# Binder substitutions against a Streptomyces HEAT repeat protein

The target is a HEAT repeat domain-containing protein from an unclassified Streptomyces.

Target sequence: MTSHIKRLVQQLDGEAGESYDARAELIWIGADTIPAVIDGLPSLGGFGQLTAIKVFEEVGDPRCGPALIGLLDSDNPTVREWAAIALASLEIDGAVEPVRHAYRACLERATPPDWSEPEGIRWALTELGARIPVVPPLTTRLRAYEPPLRTTPLAGPQPTSPRSSTTWPTTPR

Starting minibinder: MSEEEEAIEALKIIAVYFELSGDDDEEIYDILDEAIDYVSDGNPISDVIDYLLEKSRNNPRFARKIENQLADFL

Modelled complex:
Amino acid sequence: MTSHIKRLVQQLDGEAGESYDARAELIWIGADTIPAVIDGLPSLGGFGQLTAIKVFEEVGDPRCGPALIGLLDSDNPTVREWAAIALASLEIDGAVEPVRHAYRACLERATPPDWSEPEGIRWALTELGARIPVVPPLTTRLRAYEPPLRTTPLAGPQPTSPRSSTTWPTTPR
Amino acid sequence: MSEEEEAIEALKIIAVYFELSGDDDEEIYDILDEAIDYVSDGNPISDVIDYLLEKSRNNPRFARKIENQLADFL
Repeated sequence: MTSHIKRLVQQLDGEAGESYDARAELIWIGADTIPAVIDGLPSLGGFGQLTAIKVFEEVGDPRCGPALIGLLDSDNPTVREWAAIALASLEIDGAVEPVRHAYRACLERATPPDWSEPEGIRWALTELGARIPVVPPLTTRLRAYEPPLRTTPLAGPQPTSPRSSTTWPTTPR
Repeated sequence: MSEEEEAIEALKIIAVYFELSGDDDEEIYDILDEAIDYVSDGNPISDVIDYLLEKSRNNPRFARKIENQLADFL
């Protein structure tokens, strides 16, 4: 069991189809996978870490909280953004100040090509009930950013199965 | 990590970003699959980016994410 779970964690960084399947199986197994996913994070690249955030969020085990807080320091802006979103979605105790710090750090970077990060982290602070500092609009010309749709669950059947019609590249064996 | 592996990782990140955002536009995923195949087949990354920019011309969110994640190649 443990070696199987560790292999699934390594596969999170694999080809997209392999990663999608590993994510689905880790989620299906549930909370027993969380320690292994946490332990594997340092060995994963940005894609694998982003997929691991999805595992944390779907499983909902609060033991992932410190790991998600650590991902707020990722070099990848998408990982930073979704770590903050996951902390808010899971209502992790003690997340407010780390997420606020990540928001300030994001604004200090002044990264116009990566406009989605500050809006995603701002959404996370709002969901955590934190006060949002009033600042001049940093990205008024980038107001095309749309907030994540995570606060509105999909109507109807959830895609709990892998998207069987997903065209993620799977290399033939 | 090779240049090709970095490009493929960026394309995978774009796809997961849209999935996590709840976007159900299957065309995005088809375009990204084809782009990954192009890189894997050894096509120049500049040609792959031209393909992506053409296919995203009517989808501003997609175009902006391409620019964000593939900035090192632009």

All structures and binding effects here are computed predictions, not measurements.

## V16A

Binder V16, in helix 1, rests against target F47 and L50. True or false: V16A is predicted to outperform the starting design.

Result: True, and it is carried forward. Alanine keeps both contacts. The binder shifts, its K12 hydrogen-bonding to the target's D13 backbone and its Y17 reaching target S116. A smaller side chain may let the helix settle more comfortably on this hydrophobic patch.

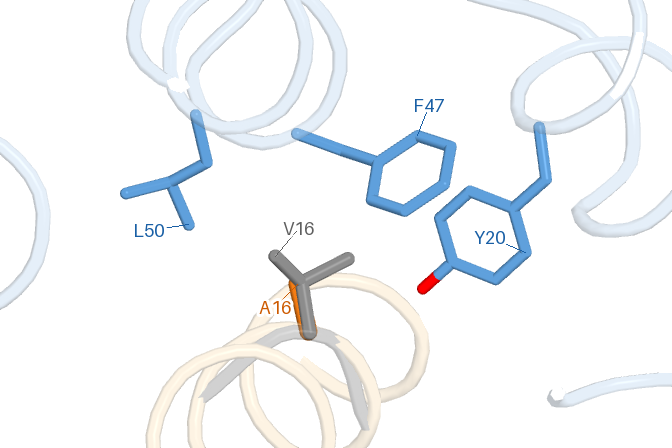
V16A beside target Y20, F47 and L50, with the old side chain gray, the new one orange and target residues blue. Only one of the repeated predictions is pictured each time, with dashes for its possible hydrogen bonds; the text goes by what most predictions agree on, which may be fewer bonds.

## K12A and E26Y

Binder K12, in helix 1, hydrogen-bonds to the backbone of target D13 and G14 and lies against F47. Binder E26, in helix 2, has no consistent contact. Is this variant a predicted gain or loss against the best design so far?

Result: Seemingly a large loss, with no reliable bound arrangement. Alanine cannot replace lysine's hydrogen bonds or long hydrocarbon stem, a likely cause, although E26Y may contribute.

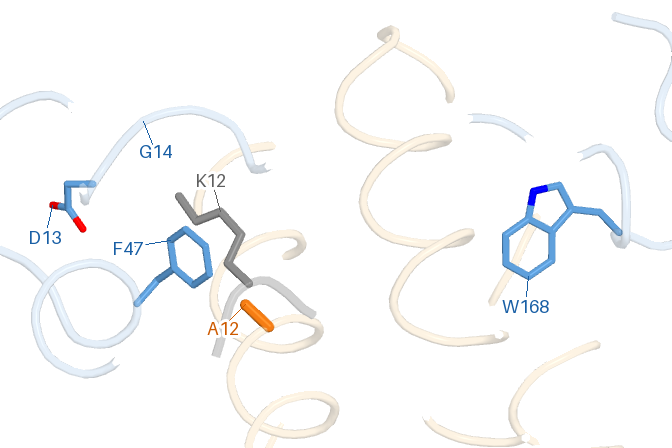
K12A with target D13, G14, F47 and W168.

## E67Y

Binder E67, in helix 4, only grazes target L149. How does this substitution alter the predicted interaction?

Result: It is diminished. Tyrosine finds no lasting partner, and the binder moves. Binder N68 gains a hydrogen bond to target D114, so the contacts do not explain the decline.

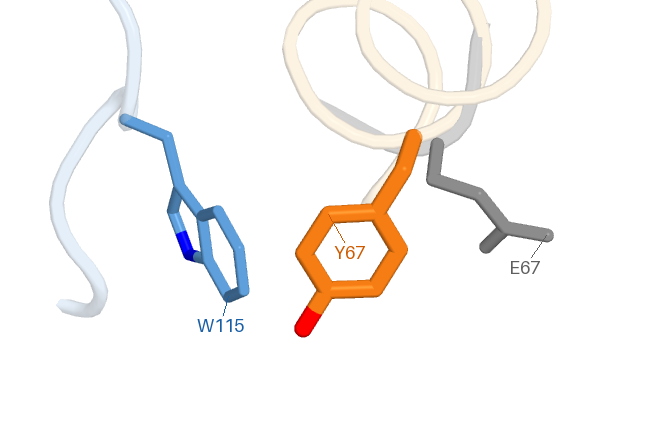
E67Y near target W115.

## R64Q and N68S

In binder helix 4, R64 leans on target W115, while N68 brushes D114 and W115. True or false: this variant is predicted to outperform the best design so far.

Result: True, by a wide margin, and both substitutions are kept. Binder Q64 hydrogen-bonds to the target's P113 backbone and lies against D114 and W115. Binder S68 touches and hydrogen-bonds to target D114. Shorter polar side chains seem to suit this stretch of the target, though neither is tested alone.

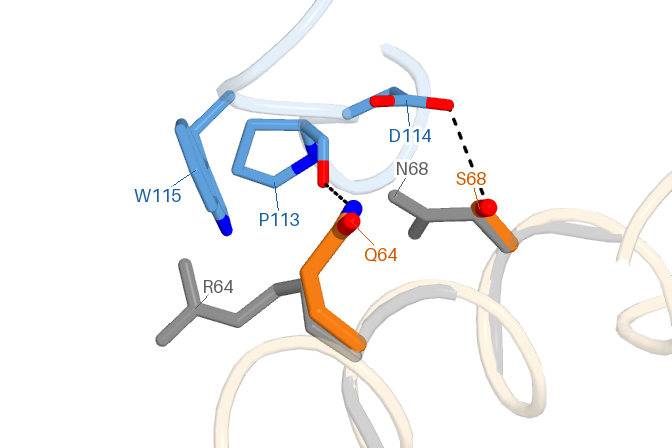
R64Q and N68S with target P113, D114 and W115.

## E9Y and E34A

Binder E9, in helix 1, touches target G45 and hydrogen-bonds to the backbone of G46 and F47, but lies near the similarly charged D13. Binder E34, in helix 2, has no regular partner. Would you expect a gain or a loss in binding?

Result: A predicted loss. Binder Y9 keeps the backbone bonds and adds one to target D13. However, binder K12 loses its bond to D13, and binder I13 leaves target L50 and N76. The bulky ring may displace helix 1, at a cost exceeding binder K65's new links to target T78 and E81. The effect of E34A is not separated.

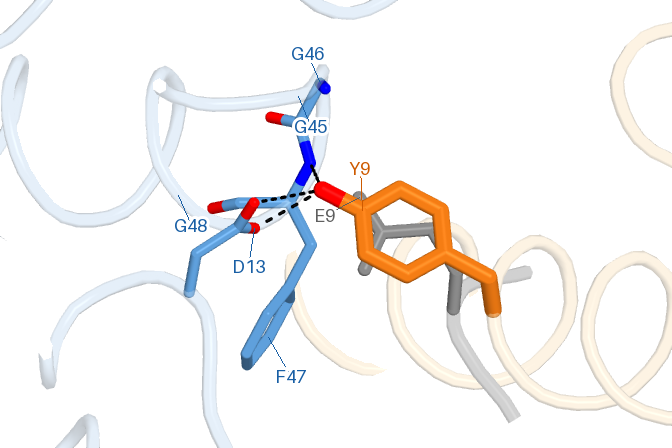
E9Y with target D13, G45, G46, F47 and G48.

## D25M

Binder D25, in the loop before helix 2, has only a glancing contact with target Q158. How does this substitution alter the modelled interaction?

Result: It is greatly diminished. Methionine finds no stable partner. As the binder shifts, its K65 bonds to target T78, but its I13 leaves target N76 and its L20 leaves target L50. Aspartate often stabilizes the start of a helix, so its removal may disturb the binder's shape.

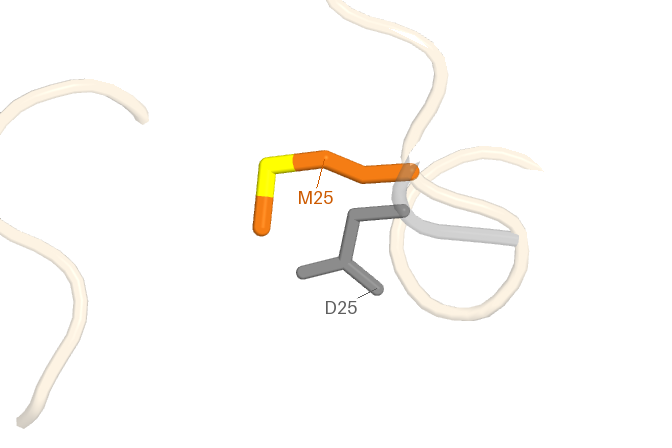
D25M, with no target residue close enough to draw.

## S21R

Binder S21, at the end of helix 1, just reaches target W82. True or false: S21R is predicted to outperform the best design so far.

Result: True, and it is retained. Arginine lies against W82, plausibly because its long, flat-tipped side chain suits an aromatic face. Binder R61 also forms a salt bridge with target E119, and binder K65 bonds to target T78, while binder E9 slips off target G45.

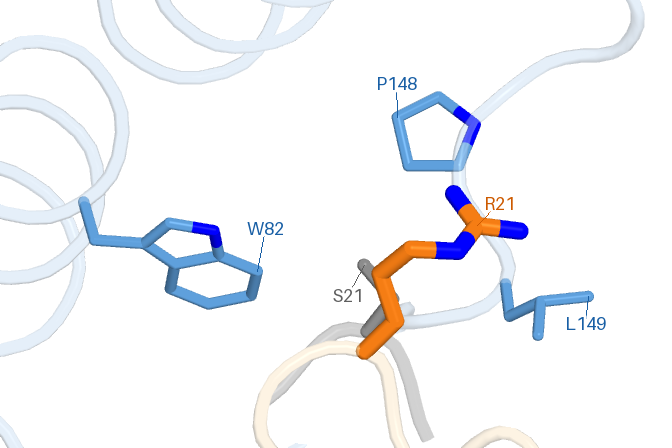
S21R with target W82, P148 and L149.

## E9D, E19D, D33E and N43R

In binder helix 1, E9 bonds to the backbone of target G46 and F47, while E19 touches target Y20 and forms a salt bridge with R23. Binder D33 (helix 2) and N43 (a loop) have no persistent contacts. Is this variant a predicted gain or loss?

Result: Seemingly a loss. Binder D9 loses the backbone bonds, and D19 keeps its salt bridge but leaves target Y20. Binder E33 meets target W168, while R43 stays unpaired. Shorter reach at positions 9 and 19 may matter, but no substitution is isolated.

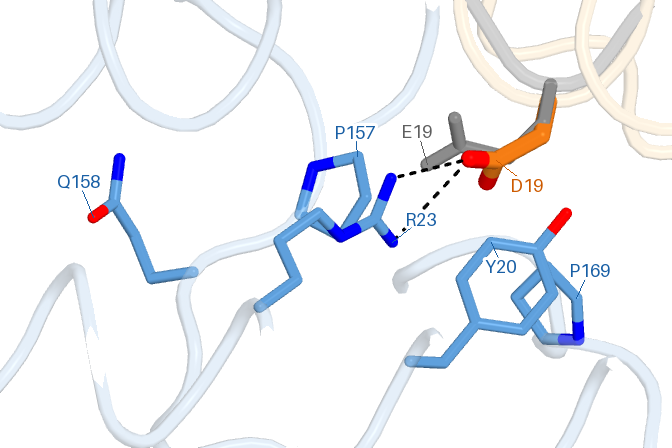
E19D with target Y20, R23, P157, Q158 and P169.

## E9D and D23T

Binder E9 again starts bonded to the backbone of target G46 and F47. Binder D23, in the loop after helix 1, makes no dependable contact. How do these substitutions alter the predicted interaction?

Result: It is sharply diminished. Although the binder shifts, D9 keeps the backbone bonds and T23 remains unpaired, so the contacts offer no explanation. D23 might support the binder's loop, but this pair cannot establish that.

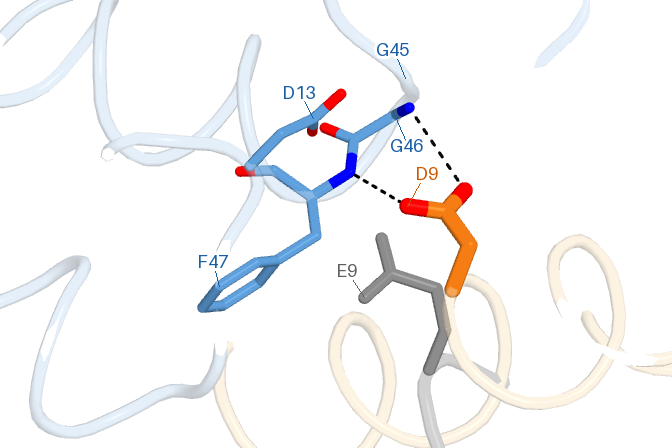
E9D with target D13, G45, G46 and F47.

## E9D, I13V, A15G and Y17H

These positions all lie in binder helix 1. E9 bonds to the backbone of target G46 and F47, and I13 nestles among target G46, F47, L50 and T78. A15 has no consistent partner, and Y17 rests on target T78, W82 and S116. True or false: this variant is predicted to outperform the best design so far.

Result: True, and all four are carried forward. Binder D9 keeps the backbone bonds and touches target G45, V13 preserves isoleucine's contacts, and G15 grazes target Y20. Binder H17 stays on target T78 and hydrogen-bonds to W82. Salt bridges also join binder E26 to target R163 and binder K65 to target E81.

Smaller side chains may let the helix fit more snugly. None earns individual credit, and E9D also appears in two weaker variants.

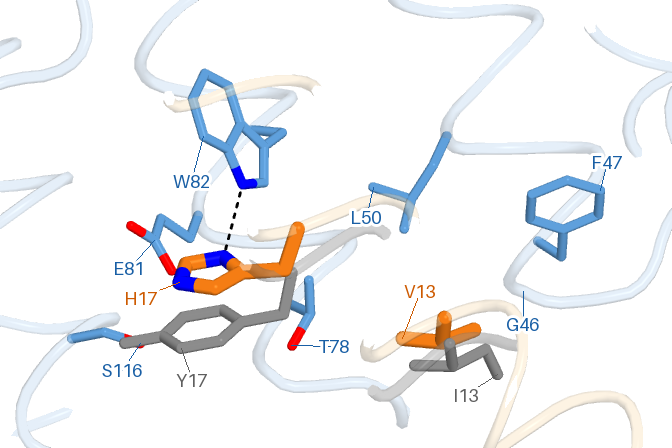
I13V and Y17H with target G46, F47, L50, T78, E81, W82 and S116.

## S40K

Binder S40, in helix 2, has no lasting contact with the target. Would you expect a gain or a loss in binding?

Result: Seemingly neither; the prediction is a wash, and serine stays. Lysine forms a salt bridge with target E15, but an exposed charge pair may gain little over contact with water.

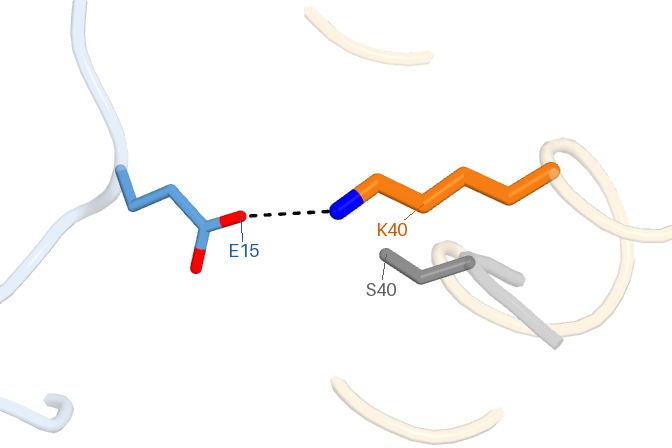
S40K with target E15.

## A16F, E19W, E34I and K65T

Binder A16 sits on target F47 and L50, binder E19 engages target Y20 and R23, and binder E34 is unpaired. Binder K65, in helix 4, hydrogen-bonds to target T78 and S116 and forms salt bridges with E81 and D114. How do these substitutions alter the predicted interaction?

Result: It is greatly diminished. Binder F16 additionally reaches target K54, W19 moves to target P169, and I34 stays unpaired. Binder T65 trades lysine's network for a hydrogen bond to target W115. Binder L20 leaves target L50, and binder R21 swings from target W82 to E81 and W115. Crowding and lost charge pairs are plausible causes, but their shares are unknown.

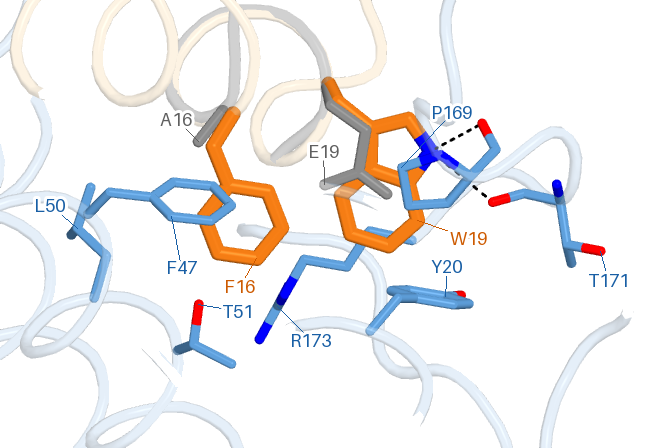
E19W and A16F with target Y20, F47, L50, T51, P169, T171 and R173.

## E26P

Binder E26, early in helix 2, forms a salt bridge with target R163. True or false: E26P is predicted to outperform the best design so far.

Result: False; the two roughly tie, and glutamate stays. Proline has no steady partner, suggesting that this bridge adds little. Proline is also often tolerated in a helix's first turn.

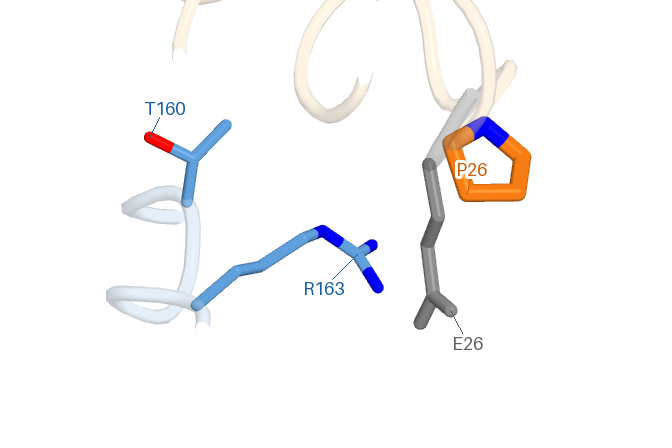
E26P with target T160 and R163.

## V13R

Binder V13 fits among target G46, F47, L50 and T78. Is this substitution a predicted gain or loss?

Result: Seemingly a large loss, and no trustworthy bound arrangement emerges. This largely hydrophobic site accepts isoleucine and valine, but probably lacks both the room and a charge partner for arginine.

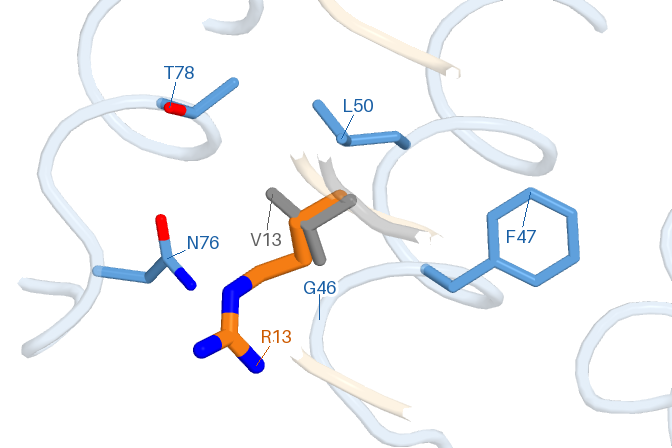
V13R with target G46, F47, L50, N76 and T78.

## S68G

Binder S68 touches and hydrogen-bonds to target D114. How does this substitution alter the modelled interaction?

Result: It is essentially unaltered, and serine stays. Glycine only skims target W115. Binder K12 gains contact with target W168 and binder K65 settles against target T78, while binder E26 loses its bridge. Serine's hydrogen bond appears dispensable, or these adjustments offset its loss.

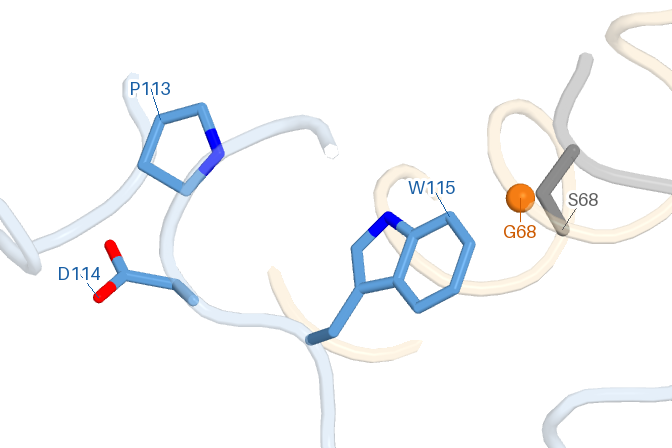
S68G with target P113, D114 and W115.

## The final design

The best design overall carries E9D, I13V, A15G, V16A, Y17H, S21R, R64Q and N68S. It is predicted to bind far better than the starting design, with a confidently modelled interface.

Final sequence: MSEEEEAIDALKVIGAHFELRGDDDEEIYDILDEAIDYVSDGNPISDVIDYLLEKSRNNPRFAQKIESQLADFL

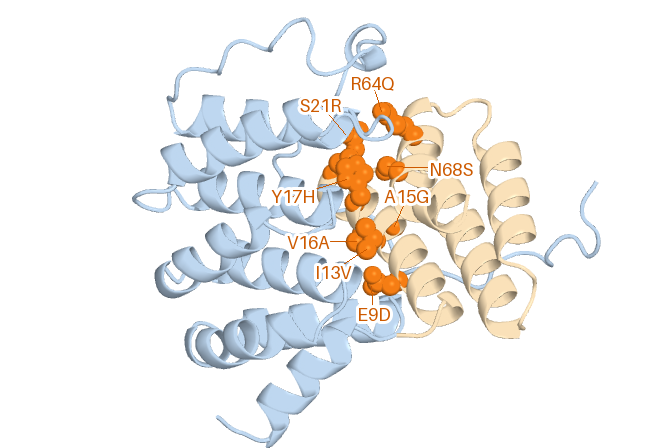
The final complex, with the target pale blue, the binder pale orange and side chains that differ from the start as orange spheres.

## What this target wants

In binder helix 1, the predictions favor compact hydrophobic residues at 13 and 16 against target F47 and L50, with L20 spanning target L50, K54 and W82. Around them, the best design places an acid at 9 and lysine at 12 to bond to the target's backbone, and glutamate at 19 to pair with target R23. Target W82 is met by histidine at 17 and, with a predicted benefit of its own, arginine at 21.

In binder helix 4, the predictions favor glutamine at 64 together with a small residue at 68, facing target P113 through W115. Binder K65 links target T78, E81, D114 and S116, while binder Q69 bonds to target N76 and T78.

The predictions argue against arginine at binder position 13, methionine at 25 and tyrosine at 67. Less certainly, since these substitutions come in groups, they discourage aromatic bulk at 9, 16 or 19 and replacing binder K12, D23 or K65. Peripheral salt bridges from binder positions 26 and 40 bring little predicted benefit.